The starting design is a 94-residue helical minibinder, set against a lipocalin-like domain-containing protein from Flavobacteriaceae.

Target: MKKTLLLATTILVLFFSSCSSDDDNNSTPSSISILDKWWYDSNNYAGNIYFNSNGEYQQVVNLLGTNIPGSGSWTWIEQNSILKIENLTGLGQTIPTVWLKFTDVEEHSMTVQQSTDGTNYSVEVYYLDTDN

Starting design: SNEELMEILKKKSPDKVMEHLLKGLRFAKKELEFYRKRKEKSGDEEEKENLQEQIEDTLANIYALRDFIRAFLAKYGPEDKKEKYDEEIREILQ

The two are predicted to dock like this:
Amino acid sequence: MKKTLLLATTILVLFFSSCSSDDDNNSTPSSISILDKWWYDSNNYAGNIYFNSNGEYQQVVNLLGTNIPGSGSWTWIEQNSILKIENLTGLGQTIPTVWLKFTDVEEHSMTVQQSTDGTNYSVEVYYLDTDN
Amino acid sequence: SNEELMEILKKKSPDKVMEHLLKGLRFAKKELEFYRKRKEKSGDEEEKENLQEQIEDTLANIYALRDFIRAFLAKYGPEDKKEKYDEEIREILQ
């Protein structure tokens, strides 16, 4: 069945500019929570994301001035490192599972990669906790 | 659904829509090349097989996006720019 996987990847799931080249290799052990605040794509292309501490996931994709909401539920697979989003729904479609991997989590920034198979992760997305 | 997306986009400037969609197509192509590079560098046969499946899924998404862009262009594209945009689609997918 040829579903509109494209819509899911474009609207509901994160998209990116090219892989960031130099990781400055200055990672700090993180105890910083990513929960209960909005995170904004630094390039203003991918959807903005929110992880509610009650297990609800929300995202908003701004498509040329129109905000397109998406929602689902999330749980940690590996605490503070990998979570899964289940039943990600928006634009009349549902994606059963998406995995997110977090790296370089800091007070006001983080790096996120996504996967639709739980094994292969996408190019990196840089998020900020302030809207650009 | 593609139908809901088309309903949203048809109300926007056709040039801005085409620019946005073509940017999305370029990003999808970059993601494809990212997976291809990872597969080429991998020494693990199980990882290579998983990446090949991801490559095939990404290609399917790229072709679905291409077809969506072409449908939008045909229905709502500025007549004097249809050929330019169609050429750009082909160039991106080279």

The binder's first helix and the start of its second lie against a largely hydrophobic patch formed by target L63, L64, T66, I68 and L91. Further along, the second helix meets target Y45, F16 and V123, while the third reaches target N120 and L6. Every structure and binding effect described here is a computational prediction, not a measurement. All replacements are in the binder.

## Design 1

Problem: Which way does predicted affinity move with L9F/F27V?

Solution: Downward. F9 keeps the leucine's contact with target L63 and adds L64, while V27 still meets target F16 and S17. With no partner lost, the contacts leave the drop unexplained, though valine offers less surface than a ring.

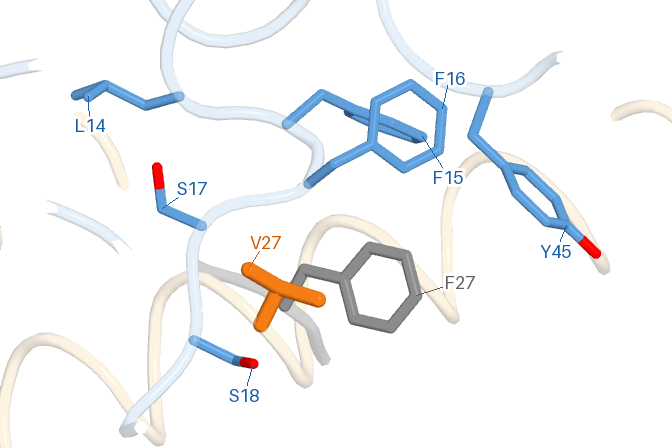
F27V near target F16, S17 and Y45, with the old side chain gray, the new one orange and target residues blue. Each close-up shows one of several predicted models, with close polar atoms joined by dashes; a bond that most other predictions lack is treated as absent in the text.

## Design 2

Problem: Predict the effect of F27Y/N50S on complex formation.

Solution: It is predicted to be favoured. Y27 keeps target F16 and trades S17 for Y45, a suitable aromatic partner. Where asparagine only grazed target N120, S50 hydrogen-bonds to it through backbone and side chain. Binder H20 also gains a backbone hydrogen bond to target Y45, and binder D57 a salt bridge to target K3. Either replacement may be responsible, and both enter the running best.

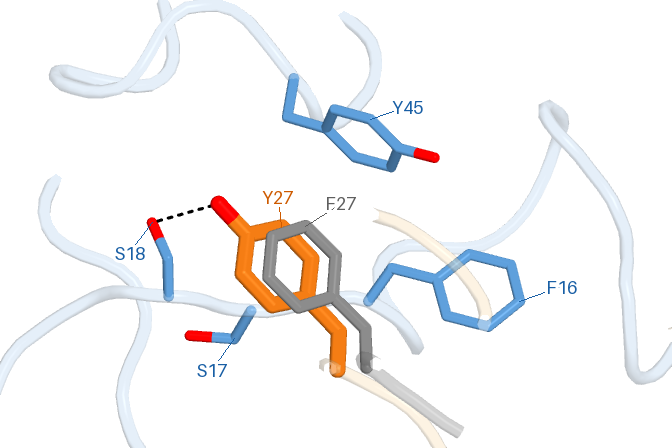
F27Y beside target F16, S17 and Y45.

## Design 3

Problem: Relative to the running best, would L9A/E31I be expected to raise or lower binding?

Solution: Lower it, most likely by a lot, and no reliable complex emerges. Binder L9 rested on target L63, and binder E31 lay against target S122 and V123, hydrogen-bonding to the latter's backbone. Alanine has little reach, and isoleucine's side chain cannot hydrogen-bond, so either could matter.

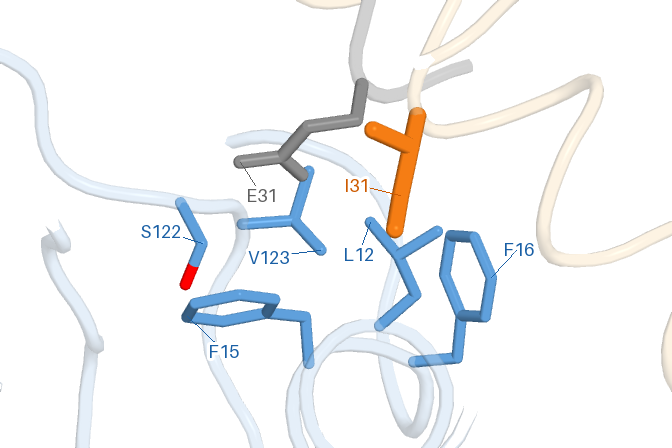
E31I near target F16, S122 and V123.

## Design 4

Problem: Indicate whether S1Y/E31N raises, lowers or preserves predicted binding.

Solution: Roughly preserves it. Y1 exchanges a backbone hydrogen bond with target L91 for packing on target L6, L91 and Q93 and hydrogen bonds to T10 and I11. N31 keeps the glutamate's contacts. However, binder Y27 leaves target Y45 and binder D57 loses its salt bridge, so gains and losses may cancel. The running best stands.

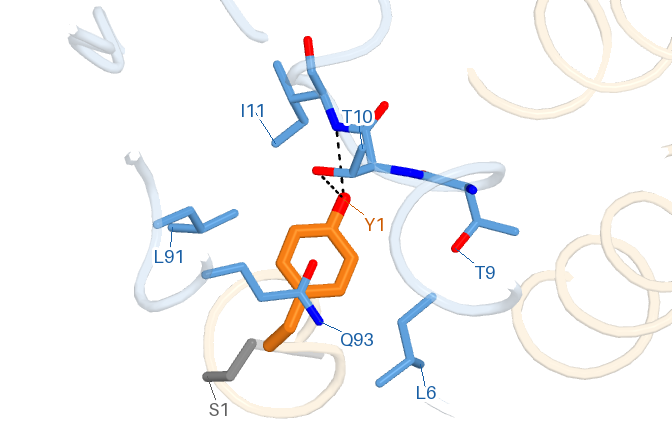
S1Y among target L6, T10, I11, L91 and Q93.

## Design 5

Problem: In which direction does Y35W/N61H move the modelled affinity?

Solution: Upward. Tyrosine 35 met only target Y121, whereas the broader tryptophan spans N120, Y121 and S122. H61, like the asparagine, only brushes the target, so W35 is the likelier contributor, though it is not tested alone. Binder E31 moves its hydrogen bond to target S122, binder Q54 gains one to target D117, and binder S50 loses its backbone bond. Both replacements are kept.

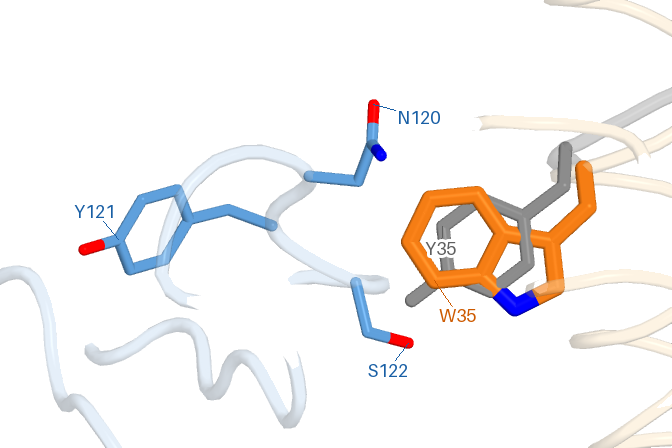
Y35W beside target N120, Y121 and S122.

## Design 6

Problem: What do you predict for complex formation with E31N/Q54N?

Solution: It is predicted to be strongly disfavoured. Both side chains shorten, losing the hydrogen bonds from position 31 to target S122 and from 54 to target D117, along with packing on N120. E31N appeared without overall cost in design 4, so suspicion falls on Q54N or on the changed surroundings.

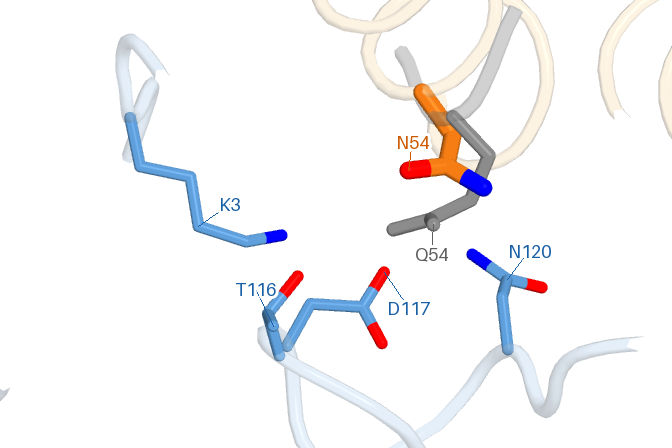
Q54N near target D117 and N120.

## Design 7

Problem: Would E4Q/L5E be expected to raise or lower binding against the running best?

Solution: Raise it, most likely. Q4 lies on target L91 as the glutamate did, but brings no charge to that hydrophobic side chain. Position 5 leaves L91 to pack against and hydrogen-bond with target T9, whose hydroxyl suits a carboxylate. Binder I8 also picks up target L63. The pair joins the running best, sharing the credit.

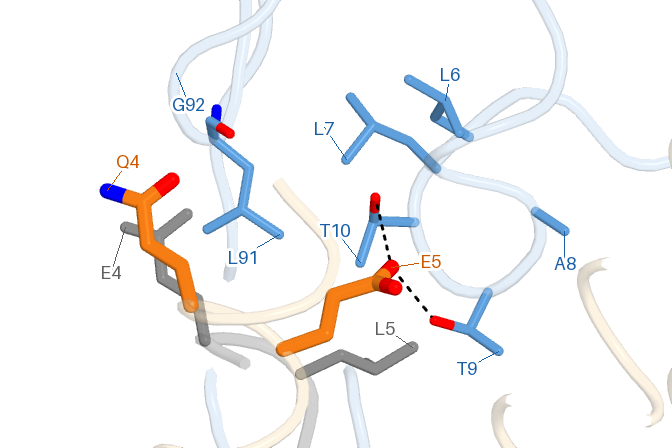
E4Q/L5E near target T9, L91 and G92.

## Design 8

Problem: Does Y27H/D57E raise, lower or preserve computed binding?

Solution: Lowers it. Y27 now covers target F15 and Y45, but the smaller histidine holds only Y45, and binder H20 loses its grip on that tyrosine. E57 goes from glancing contacts to packing and hydrogen bonding with target T116, apparently too little to compensate.

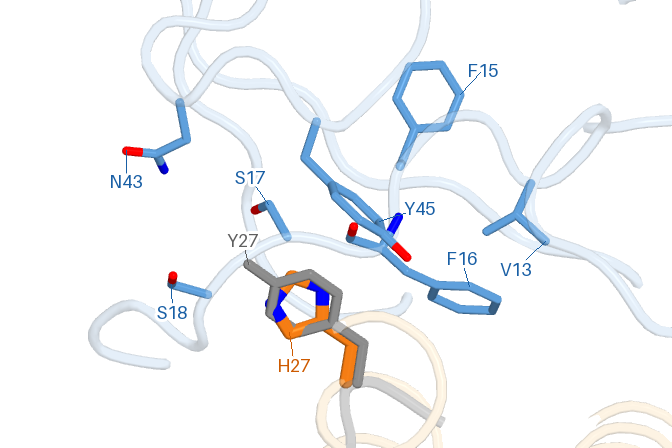
Y27H near target F15, F16 and Y45.

## Design 9

Problem: Where does K16R/L21I take the predicted affinity?

Solution: Downward. R16 settles on target L64, which lysine only skimmed, and I21 loses a faint contact with target T9. These small changes explain little. Isoleucine's branching may sit less comfortably in the binder's helix.

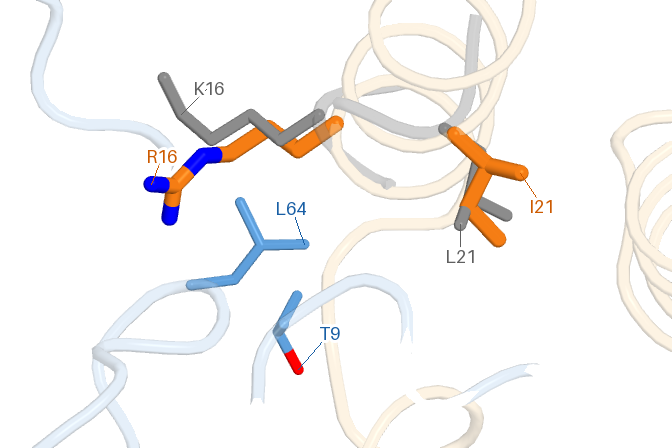
K16R/L21I with target T9 and L64.

## Design 10

Problem: Predict how K16I/L65Y affects complex formation.

Solution: It should be strongly disfavoured. I16 packs on target L64 and Y65 on target L7, where their predecessors hardly reached the target. Other contacts appear too, including binder D57's salt bridge to target K3, but binder G24 loses its backbone hydrogen bond to target Y45. That loss may matter, though the contacts hardly account for so large a fall.

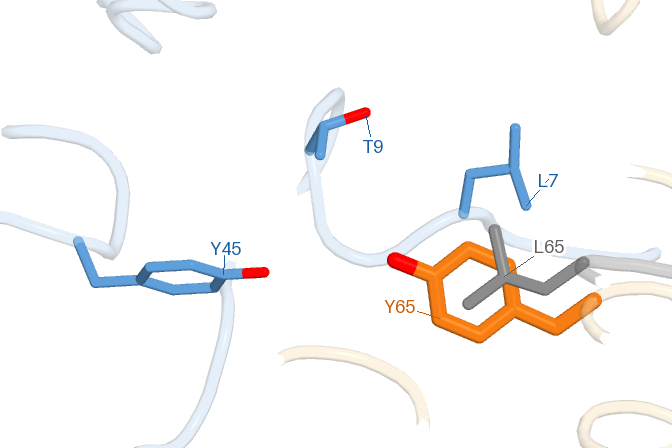
L65Y near target L7, T9 and Y45.

## Design 11

Problem: Compared with the running best, should Q4Y/K12Y raise or lower binding?

Solution: Lower it sharply, most likely, with no dependable binding arrangement. Binder K12 lay along target L64 while hydrogen-bonding to its backbone and to T66, a job suited to a flexible chain with a polar tip. Tyrosine may be too rigid there, or too bulky at position 4 beside target L91.

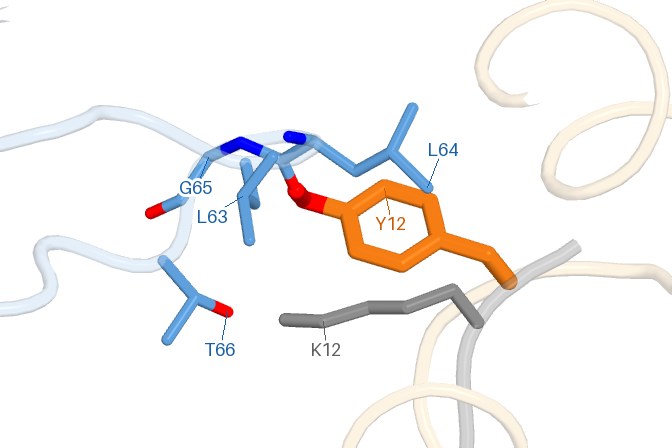
K12Y beside target L63, L64, G65 and T66.

## Design 12

Problem: Indicate whether L51N/D57N is predicted to raise, lower or preserve binding.

Solution: It is predicted to lower it greatly. Binder L51 packed against target N120, which N51 scarcely reaches. Position 57 stays marginal but loses its negative charge near target K2. Hydrogen bonds from binder H20 to target Y45 and binder E31 to target S122 also vanish, suggesting a wider loosening.

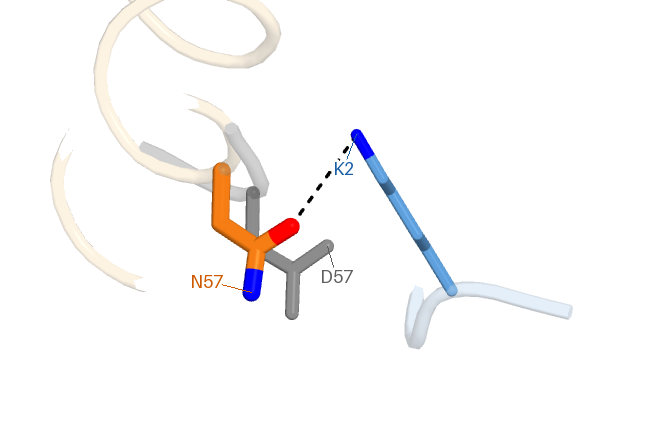
D57N near target K2.

## Design 13

Problem: Which way does computed affinity go with Q4W/S50T?

Solution: Steeply downward, and the complex cannot be modelled with confidence. Binder Q4 rested on target L91, and binder S50 hydrogen-bonded to target N120. Threonine keeps the hydroxyl but adds a methyl. This second failure involving a large ring at position 4 hints at crowding, without isolating it.

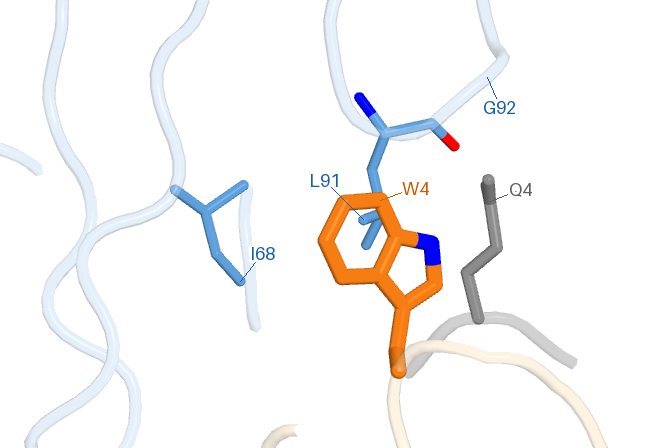
Q4W, laid onto the earlier design's pose, near target I68, L91 and G92.

## Design 14

Problem: Predict the outcome of F34H/W35K for complex formation.

Solution: It is predicted to be heavily disfavoured. The two rings covered target N120 through V123, whereas H34 only brushes target S20 and K35 finds no lasting partner. The binder shifts, gaining contacts with target L7 and A8 but losing hydrogen bonds to target T9, Y121 and S122. The broad aromatic surfaces probably help seat this end.

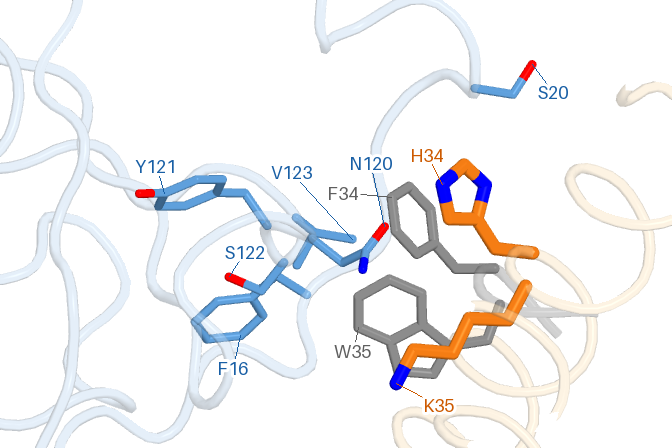
F34H/W35K near target S20, N120, Y121, S122 and V123.

## Design 15

Problem: Relative to the running best, would you expect E31K/R38M to raise or lower binding?

Solution: Lower it substantially, most likely, with no trustworthy placement on the target. Binder E31 hydrogen-bonded to target S122, and binder R38 to the backbone of target Y121. Lysine reverses the charge, and methionine lacks arginine's hydrogen-bond donors, so both links are plausibly lost.

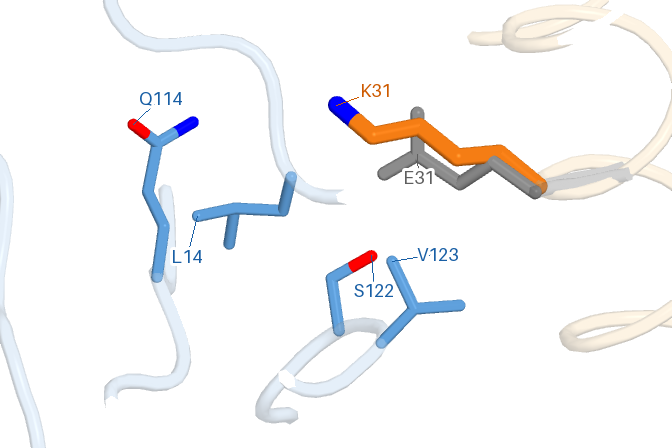
E31K, laid onto the earlier design's pose, near target S122 and V123.

## Design 16

Problem: Does L21F/F34L raise, lower or preserve modelled binding?

Solution: Lowers it greatly. L34 keeps target S122 but lets go of V123, and F21 has no stable target contact. Hydrogen bonds to target T9, Y45 and D117 disappear as well. Leucine may cover too little at 34, or the new ring at 21 may disturb the binder's own packing.

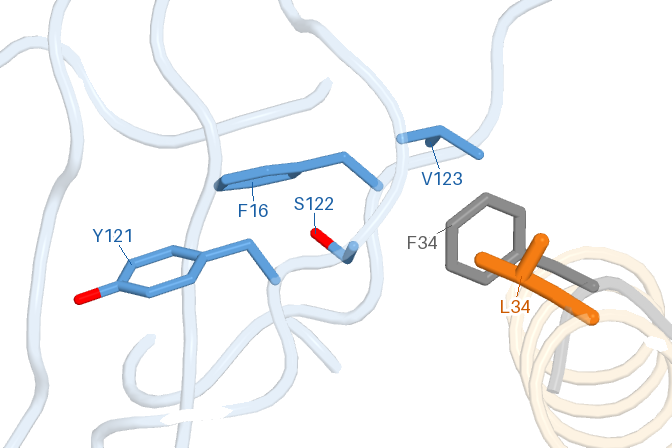
F34L near target Y121, S122 and V123.

## Design 17

Problem: In which direction does predicted affinity move with G24A/R38K?

Solution: Downward. Binder G24 and H20 both made backbone hydrogen bonds to target Y45, and both bonds go, perhaps because alanine's methyl holds the tyrosine away. K38 keeps arginine's charge but not its bond to the target Y121 backbone, suggesting that reach and shape count.

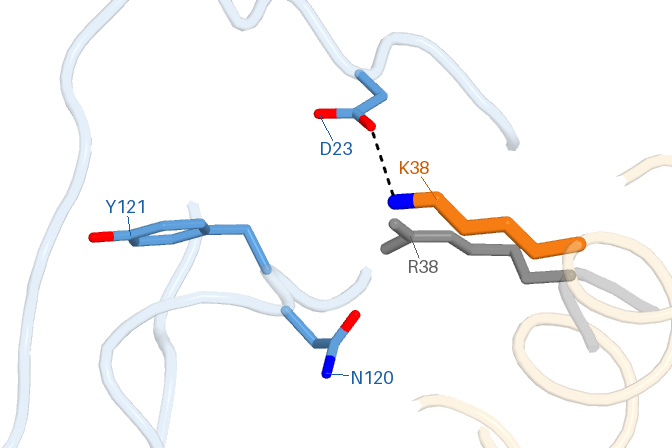
R38K near target N120 and Y121.

## Design 18

Problem: What outcome do you predict for complex formation with K16F/K23Y?

Solution: It is expected to be strongly disfavoured. Position 16 still only skims target L64, while Y23 extends lysine's contact with target Y45 to F15 and F16. Yet the binder shifts, losing hydrogen bonds to target T9 and Y45 and binder I8's packing on target L63. The added bulk may displace more than it contributes.

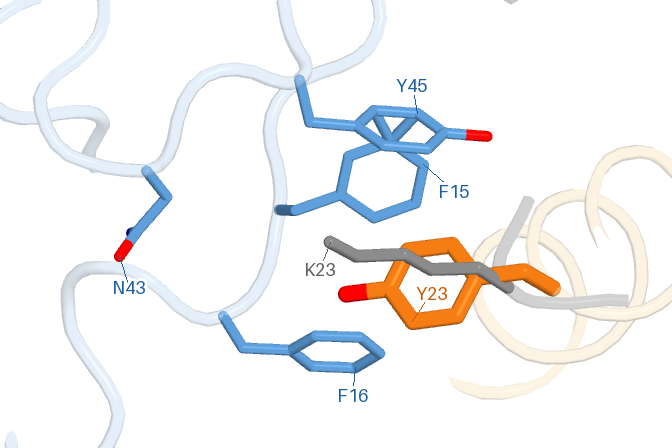
K23Y among target F15, F16 and Y45.

## Design 19

Problem: Would L21E/E31P be expected to raise or lower binding relative to the running best?

Solution: Lower it severely, most likely, leaving no credible complex. Binder L21 hardly met target T9, so a charge there may chiefly upset the fold. Proline cannot reproduce binder E31's hydrogen bond to target S122 and tends to kink helices.

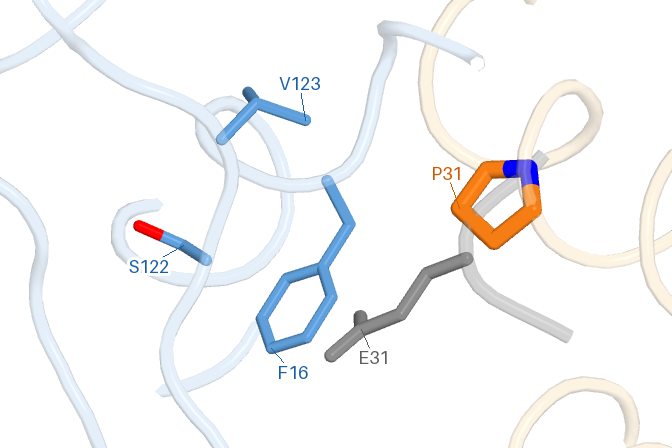
E31P near target F16, S122 and V123.

## What the predictions favour

The best design overall is design 7, carrying E4Q/L5E/F27Y/Y35W/N50S/N61H. It has a confidently modelled interface and is predicted to bind far better than the start.

Final design: SNEQEMEILKKKSPDKVMEHLLKGLRYAKKELEFWRKRKEKSGDEEEKESLQEQIEDTLAHIYALRDFIRAFLAKYGPEDKKEKYDEEIREILQ

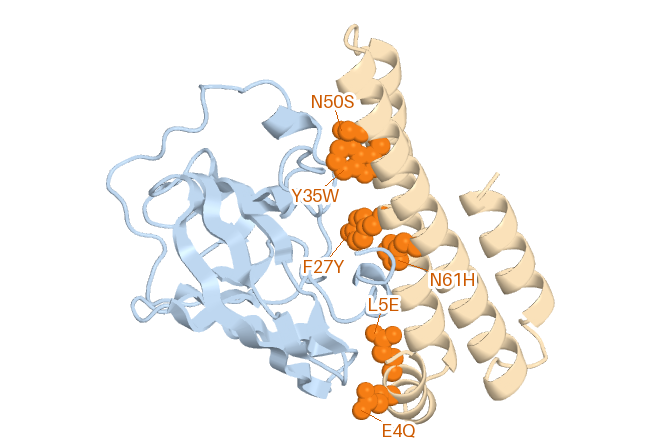
The final complex, with the target pale blue, the binder pale orange and side chains that differ from the start as orange spheres.

Because replacements came in pairs, each position's role is an inference. Along the target's L63 to I68 stretch, the predictions favour aliphatic binder residues I8, L9 and V17, with K12 supplying hydrogen bonds. Nearby, they favour a moderate-sized Q4 on target L91 and a polar E5 at target T9.

Target Y45 appears to want a close approach from binder H20, K23 and G24, with a full-sized ring at 27 that also covers target F15. The target's D117 to V123 loop is best served by broad aromatics at binder 34 and 35, leucine at 51, and hydrogen bonding from E31, R38, S50 and Q54.

The predictions argue against large rings at binder 4, 12 or 23, shortening Q54, putting nonpolar or positive residues at 31, and disturbing L21. They also discourage buying extra contacts at the cost of the backbone hydrogen bonds to target Y45.